The surface covered by this binder was a short helix and the loop leading into it, with a neighboring strand and loop at one edge. It offered glycines, a leucine and a valine, ringed by polar and charged side chains. It belonged to a BRCT domain-containing protein from a Dehalococcoidia bacterium.

The target sequence, possibly one domain of that protein, was: MAEKVETEKLPLAGKEFVITGRLESLSRQEAEEKIKALGGTAKDNVTKKTTYLVRGADPGGTKLVKAQELGTPQIDEKELLRILEGKS

The starting design, a 72-residue minibinder, was: GPPPENYSPEQMARFINMLKNYFRQYAKDPEQAIRELEEVKKLPLKEQYARGMEVVEKYFPPDGAAAKKNNQ

Predicted complex (target, then binder):
Amino acid sequence: MAEKVETEKLPLAGKEFVITGRLESLSRQEAEEKIKALGGTAKDNVTKKTTYLVRGADPGGTKLVKAQELGTPQIDEKELLRILEGKS
Amino acid sequence: GPPPENYSPEQMARFINMLKNYFRQYAKDPEQAIRELEEVKKLPLKEQYARGMEVVEKYFPPDGAAAKKNNQ
């Protein structure tokens, strides 16, 4: 569980991710753990609350369709890794 | 937003065109998938979204995780 910081939010606080397909550099579970460590959440379904859909190889068609219908930004693994590194 | 069962004919045509684009990107047999979508367009409008999503499930590779919506 990420430590609570009253004066600064963790980098991914309030951000919700859905991962679809397979990632090349890390497992899905590892990606979810890193997201949670940075204050974010990982879910299985795309909803209006979803911040990003992360597309790996062989993505699920239902998740792609939902993301397109809701206007959810879709990012690839490289962009996810940049976010997890905190380059900013 | 409006539920898919209430899509106008034009909204449904846009949905089906979006599916064709995804099939061209990800499906191994996009021409067959598109042919099945043409059969979906012959169904009552209220059924086309659900049937289109069945074609998606048939022609896309399995996702790494089962969606709860598929389990009902």

Every structure and outcome here came from computer prediction, and none was measured in an experiment. Each mutant was made from the best binder so far, which we will call the parent.

We began with Phe15→Val, in the binder's first helix, where the phenylalanine had rested against the target's Val65. Predicted binding was sharply reduced, and the starting design remained the parent. The mutant could not be placed reliably on the target, perhaps because valine was too short to fill the space left by the ring.

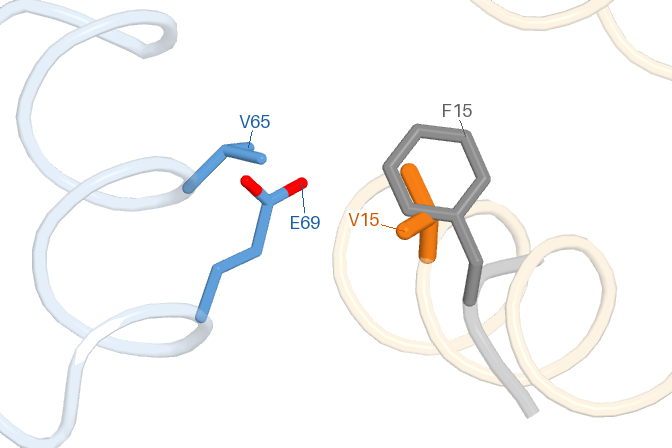
Phe15→Val is shown near target Val65 and Glu69, with the old side chain gray, the new one orange and target residues blue. The close-ups each come from a single predicted structure, whose polar contacts are dashed; some don't hold up in repeat predictions, and the text doesn't count them.

Phe60→Asn changed a binder loop residue that had covered the target's Gly61 and Leu64. This mutant scored below the parent and was dropped. Its position was uncertain, but a small polar amide was probably a poor cover for a glycine and a leucine.

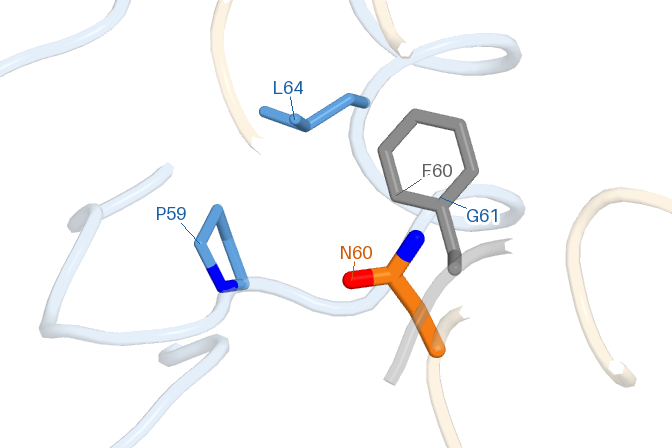
Phe60→Asn is shown with target Pro59, Gly61 and Leu64.

Tyr7→His, Met53→Tyr and Phe60→Ser came together. On the target, the tyrosine had grazed Glu69, the methionine had lain against Thr62 and Val65, and the phenylalanine against Gly61 and Leu64. The combination came out behind in the prediction. No dependable complex emerged, and although serine echoed the polar asparagine tried at binder position 60, no single mutation could be blamed.

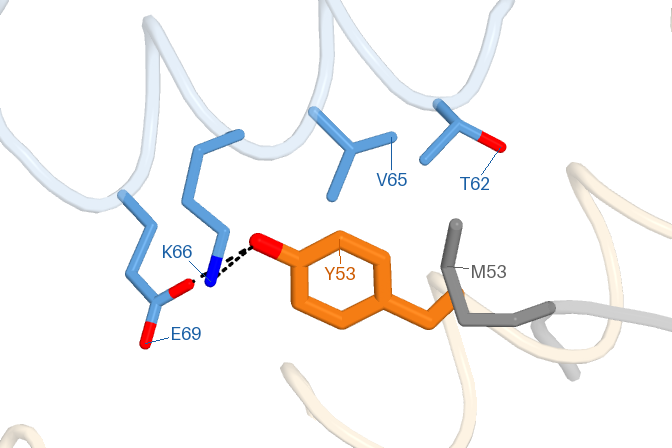
Met53→Tyr is shown with target Thr62, Val65, Lys66 and Glu69.

Tyr7→Phe removed the hydroxyl from the binder residue that brushed the target's Glu69. Predicted binding was essentially unchanged, so tyrosine stayed. Phenylalanine made the same glancing contact, suggesting that the hydroxyl contributed little in this parent.

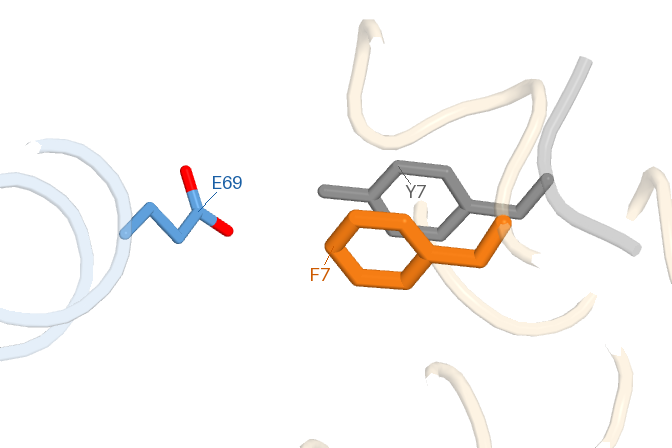
Tyr7→Phe is shown beside target Glu69.

Tyr22→Ile took us back to the binder's first helix. The tyrosine had sat against the target's Leu64 and Val65, hydrogen bonding to that leucine's backbone and to target Gln74. The mutant was predicted to bind more tightly and became the parent. Isoleucine gave up the hydrogen bonds and touched target Leu64, Val65 and Gln68, while binder Leu19 and Val56 reached target Val65, and binder Met18 reached target Glu69. A more compact nonpolar side chain may have let the binder's helices settle closer.

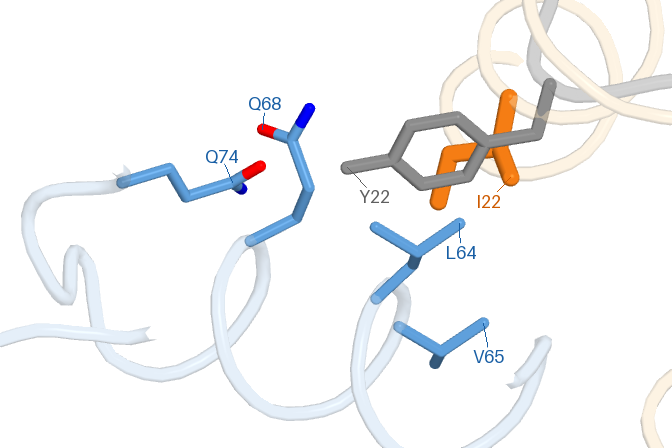
Tyr22→Ile is shown with target Leu64, Val65, Gln68 and Gln74.

The next mutant combined Ile22→Tyr, Phe60→Ala and Gly64→Asp. The isoleucine had contacted target Leu64, Val65 and Gln68, the phenylalanine target Gly61 and Leu64, and the glycine, faintly, target Arg28. It scored far below the parent. The binder shifted, its Tyr22 hydrogen bonding to the backbone of target Pro59 and Gly61, its Ala60 scarcely reaching the target, and its Asp64 forming a salt bridge with target Arg28. The new polar contacts apparently could not repay the lost nonpolar packing.

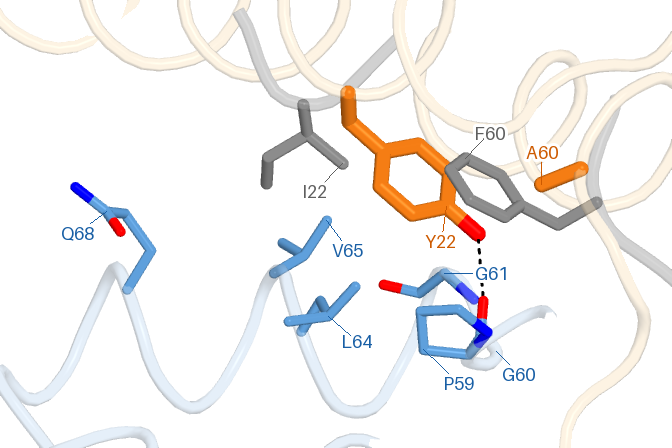
Ile22→Tyr and Phe60→Ala are shown with target Pro59, Gly60, Gly61, Leu64, Val65 and Gln68.

Then came Met18→Phe, Lys28→Ser and Ala65→Leu. The methionine had leaned on target Gln68 and Glu69, the lysine had just reached target Asp58, and the alanine had no consistent partner. The set was computed to be strongly unfavorable. The binder found no convincing placement; a rigid ring at its position 18 may have fitted badly, but that mutation was not tried alone.

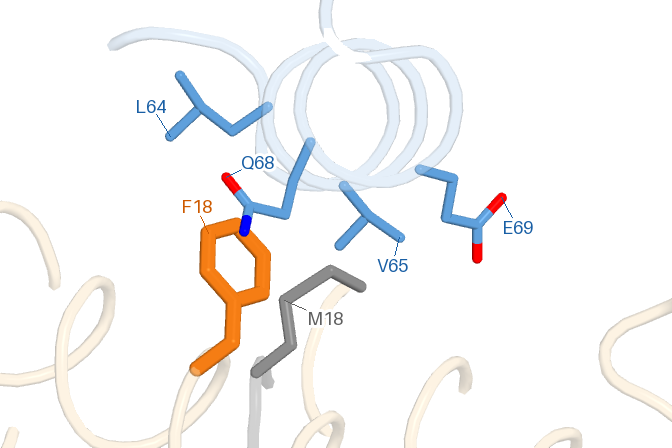
Met18→Phe is shown with target Leu64, Val65, Gln68 and Glu69.

Lys20→Arg, Phe60→Met and Ala65→Glu followed. Of the old residues, only the phenylalanine had steadily touched the target, at Gly61 and Leu64. Predicted binding was improved, and all three mutations were carried forward. The binder moved, with its Met60 against target Gly61, while its Pro61 met target Asp58 and Pro59 and made a backbone hydrogen bond with target Gly61. Binder Asp63 lost its salt bridge to target Lys63, and neither Arg20 nor Glu65 of the binder found a lasting target partner. Flexible methionine may have let the two backbones approach, though the gain belonged to the set as a whole.

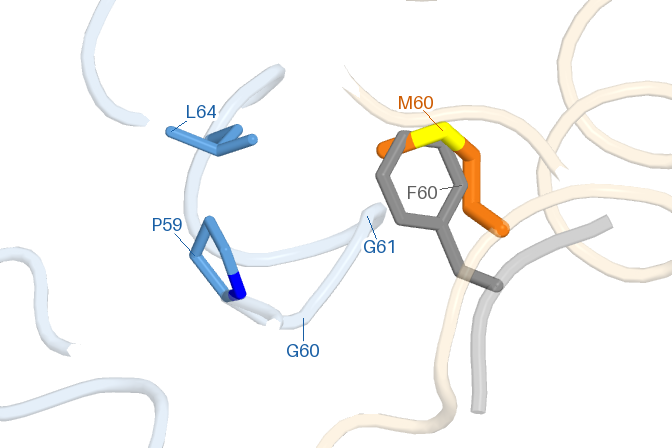
Phe60→Met is shown with target Pro59, Gly60, Gly61 and Leu64.

This parent received Met18→Leu, Val56→Ala and Pro61→Lys. On the target, the methionine had touched Val65, Gln68 and Glu69, the valine Gly61 and Val65, and the proline Asp58, Pro59 and Gly61. The mutant was predicted to bind much more weakly. There was no trustworthy arrangement to inspect, but shortening nonpolar side chains and loosening the loop could each have contributed.

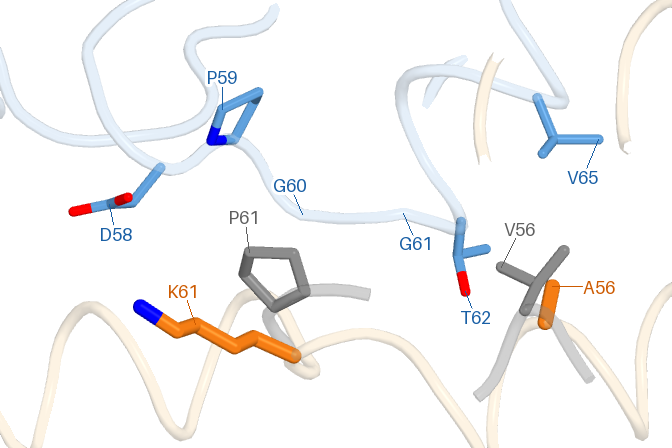
Pro61→Lys and Val56→Ala are shown with target Asp58, Pro59, Gly60, Gly61, Thr62 and Val65.

Gln25→Glu put a negative charge in the binder's first helix, at a site with no regular target contact. It scored about level with the parent and was not kept. Glutamate also stayed clear of the target, which probably explained the indifference.

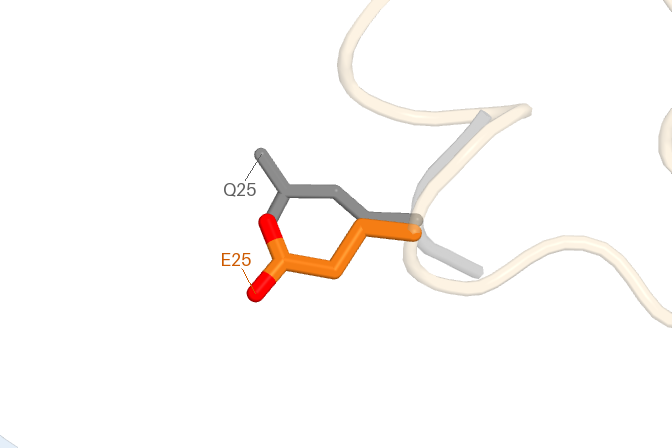
Gln25→Glu is shown, with no target residue near enough to draw.

Val56→Tyr altered the binder's third helix, where valine had nestled against target Gly61 and Val65. The mutant came out far behind in the prediction. Tyrosine kept both partners and hydrogen bonded to the glycine's backbone, but the binder shifted. Although its Asp63 gained contacts, its Tyr7 and Phe15 lost theirs with target Glu69, and its Leu19 left target Val65. The large ring seemed to lever the first helix out of place.

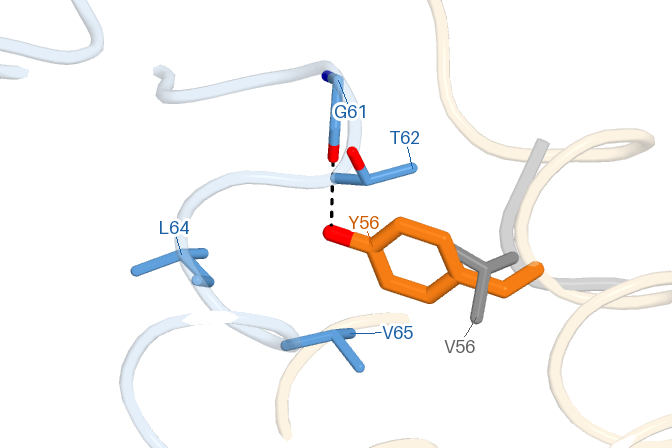
Val56→Tyr is shown with target Gly61, Thr62, Leu64 and Val65.

Ile22→Asp replaced the binder side chain lying on target Leu64, Val65 and Gln68. Predicted binding fell steeply, and no clear binding position remained. Burying a carboxylate against leucine and valine would strip it of water without offering a partner, so being smaller than tyrosine was evidently not enough here.

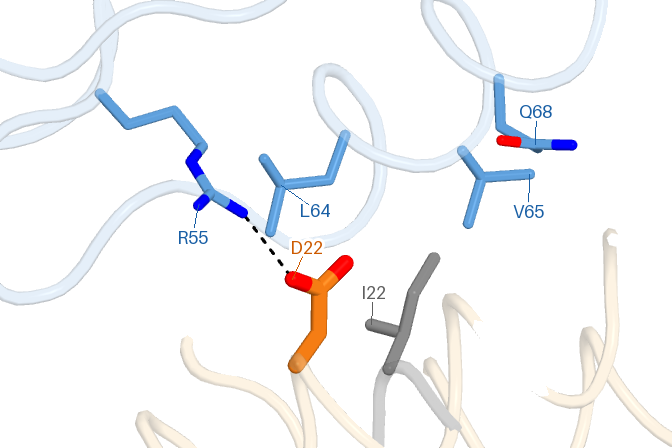
Ile22→Asp is shown with target Arg55, Leu64, Val65 and Gln68.

Gln72→Thr changed the binder's C-terminal residue, which had no persistent contact with the target. The mutation was computed to be unfavorable. Threonine made no such contact either, yet binder Leu19, Ile22 and Val56 lost their packing against target Val65. The contacts did not explain this distant effect.

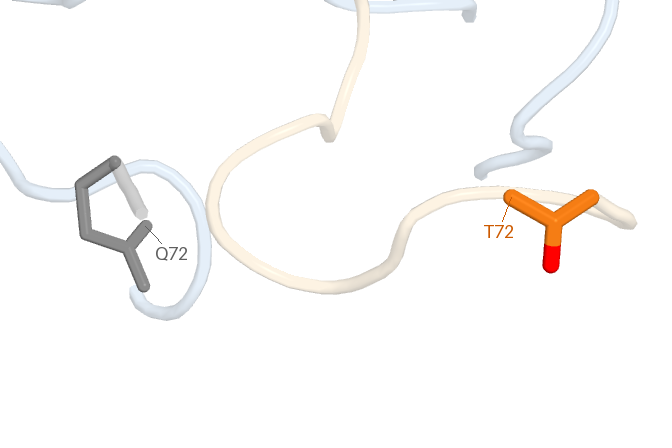
Gln72→Thr is shown with the old binder laid onto the new pose, and no target residue near enough to draw.

Pro62→Gly changed a binder loop residue that had only skimmed target Gly60. The mutant scored above the parent and took its place. Glycine lightly touched target Asp58, Pro59 and Gly60, while binder Met60 gained a backbone hydrogen bond with target Gly61, and binder Met53 met target Thr62. Binder Tyr7 and Phe15 lost contacts with target Glu69, as did binder Met18 with target Val65. Removing proline's constraint probably let the loop follow the target's backbone more closely.

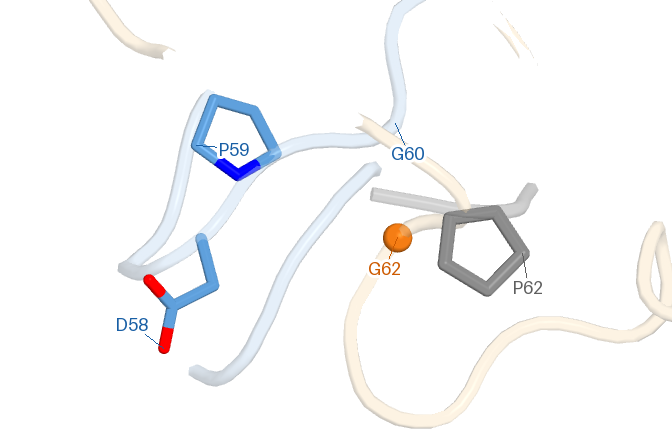
Pro62→Gly is shown with target Asp58, Pro59 and Gly60.

Asn17→Asp, Met18→Ile and Met60→Gly were then combined. In the binder, Asn17 had no steady target partner, Met18 had touched target Gln68, and Met60 had both packed and hydrogen bonded against target Gly61. Predicted binding was greatly reduced. In the shifted complex, binder Ile18 reached target Val65, Gln68 and Glu69, but binder Gly60 lost touch, and binder Tyr49 let go of target Glu69. Those losses may have outweighed the gains.

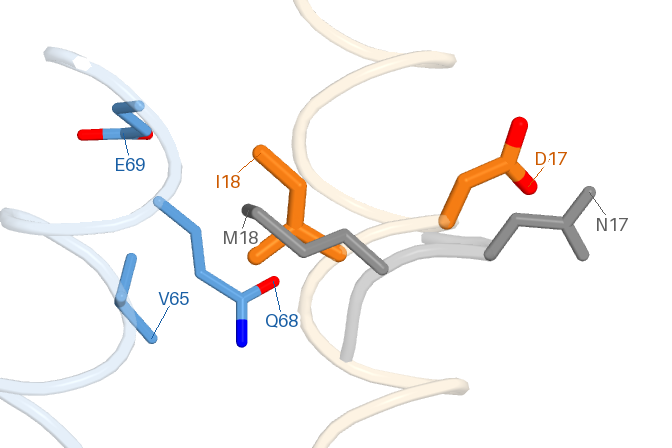
Met18→Ile and Asn17→Asp are shown with target Val65, Gln68 and Glu69.

Another mutant carried Leu19→Asn, Met60→Ala and Gly62→Tyr. The leucine had grazed target Val65, the methionine had held target Gly61, and the glycine had skirted target Asp58 through Gly60. It scored far below the parent. With its placement unresolved, lost nonpolar bulk and a crowded loop were only possible explanations.

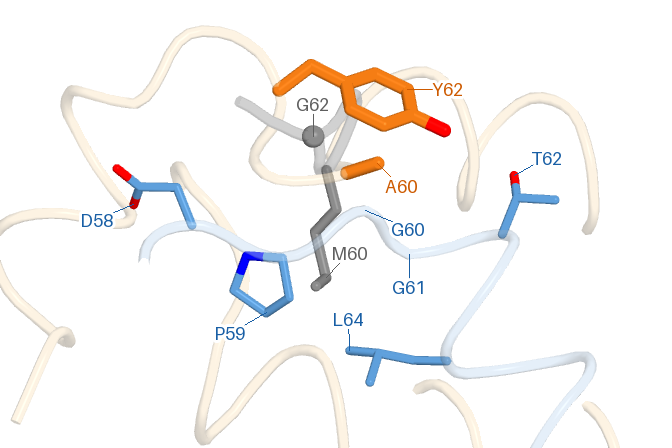
Gly62→Tyr and Met60→Ala are shown with the mutant laid onto the parent's pose, beside target Asp58, Pro59, Gly60, Gly61, Thr62 and Leu64.

Met60→Gly, Gly62→Asp and Gly64→Asp all fell in the same binder loop. Its Met60 had lain on target Gly61, its Gly62 had brushed target Asp58 through Gly60, and its Gly64 had no regular partner. This mutant was predicted to bind far more weakly. Yet the backbone hydrogen bond to target Gly61 survived, binder Asp62 hydrogen bonded to target Thr20 and paired with target Lys63, and binder Asp64 paired with target Arg28. Surface salt bridges compete with water, and these may have been worth less than the methionine's packing or the original glycines' flexibility.

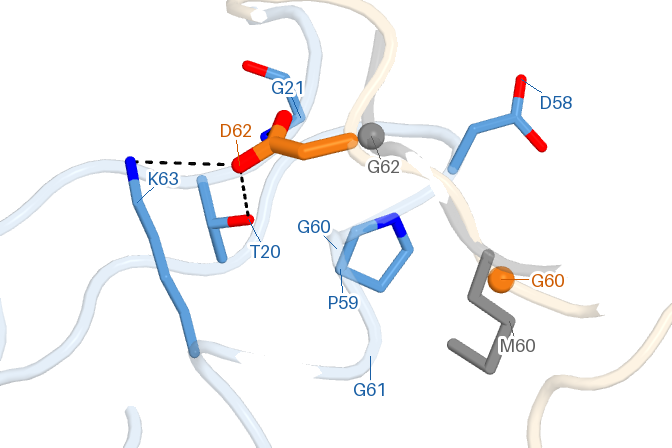
Met60→Gly and Gly62→Asp are shown with target Thr20, Gly21, Asp58, Pro59, Gly60, Gly61 and Lys63.

The best design overall thus carried Lys20→Arg, Tyr22→Ile, Phe60→Met, Pro62→Gly and Ala65→Glu. It came out far ahead of the start in the prediction, with a confidently modelled interface.

Its sequence was: GPPPENYSPEQMARFINMLRNIFRQYAKDPEQAIRELEEVKKLPLKEQYARGMEVVEKYMPGDGEAAKKNNQ

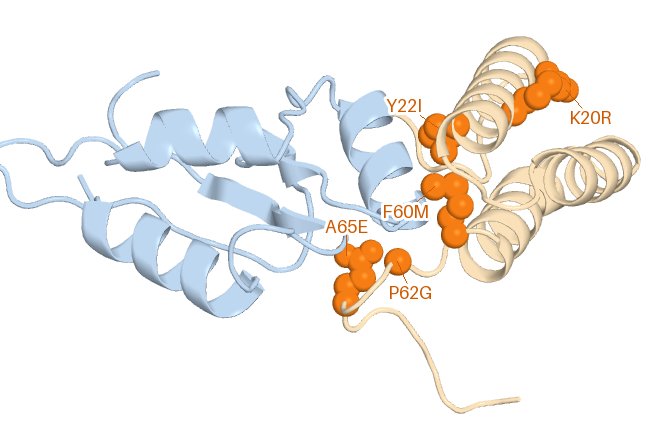
The final complex is shown with the target pale blue, the binder pale orange and side chains that differ from the start as orange spheres.

So what did this target want? The predictions favored nonpolar cover over its Gly61, Thr62, Leu64 and Val65, supplied by binder Ile22, Tyr26, Met53, Val56 and Met60. In the binder, compact branched side chains suited positions 22 and 56, and phenylalanine beat valine at 15, although it was not among the final contacts. The favored loop had a long nonpolar side chain at 60 and glycine at 62, allowing backbone to meet backbone.

Polar contacts lined the rim. Binder Tyr26 and Tyr49 hydrogen bonded to target Arg55 and Glu69, and binder Lys28, Asp63 and Glu65 paired respectively with target Asp58, Arg22, and both Arg28 and Lys63. Binder Met18 rested on target Gln68. None of these binder residues was mutated alone, so their individual worth remained uncertain.

The predictions argued against a carboxylate at binder position 22, a bulky ring at 56, and small or polar residues at 60, though most of those came with other mutations. Above all, they favored preserving the close nonpolar fit over adding hydrogen bonds or salt bridges at its expense.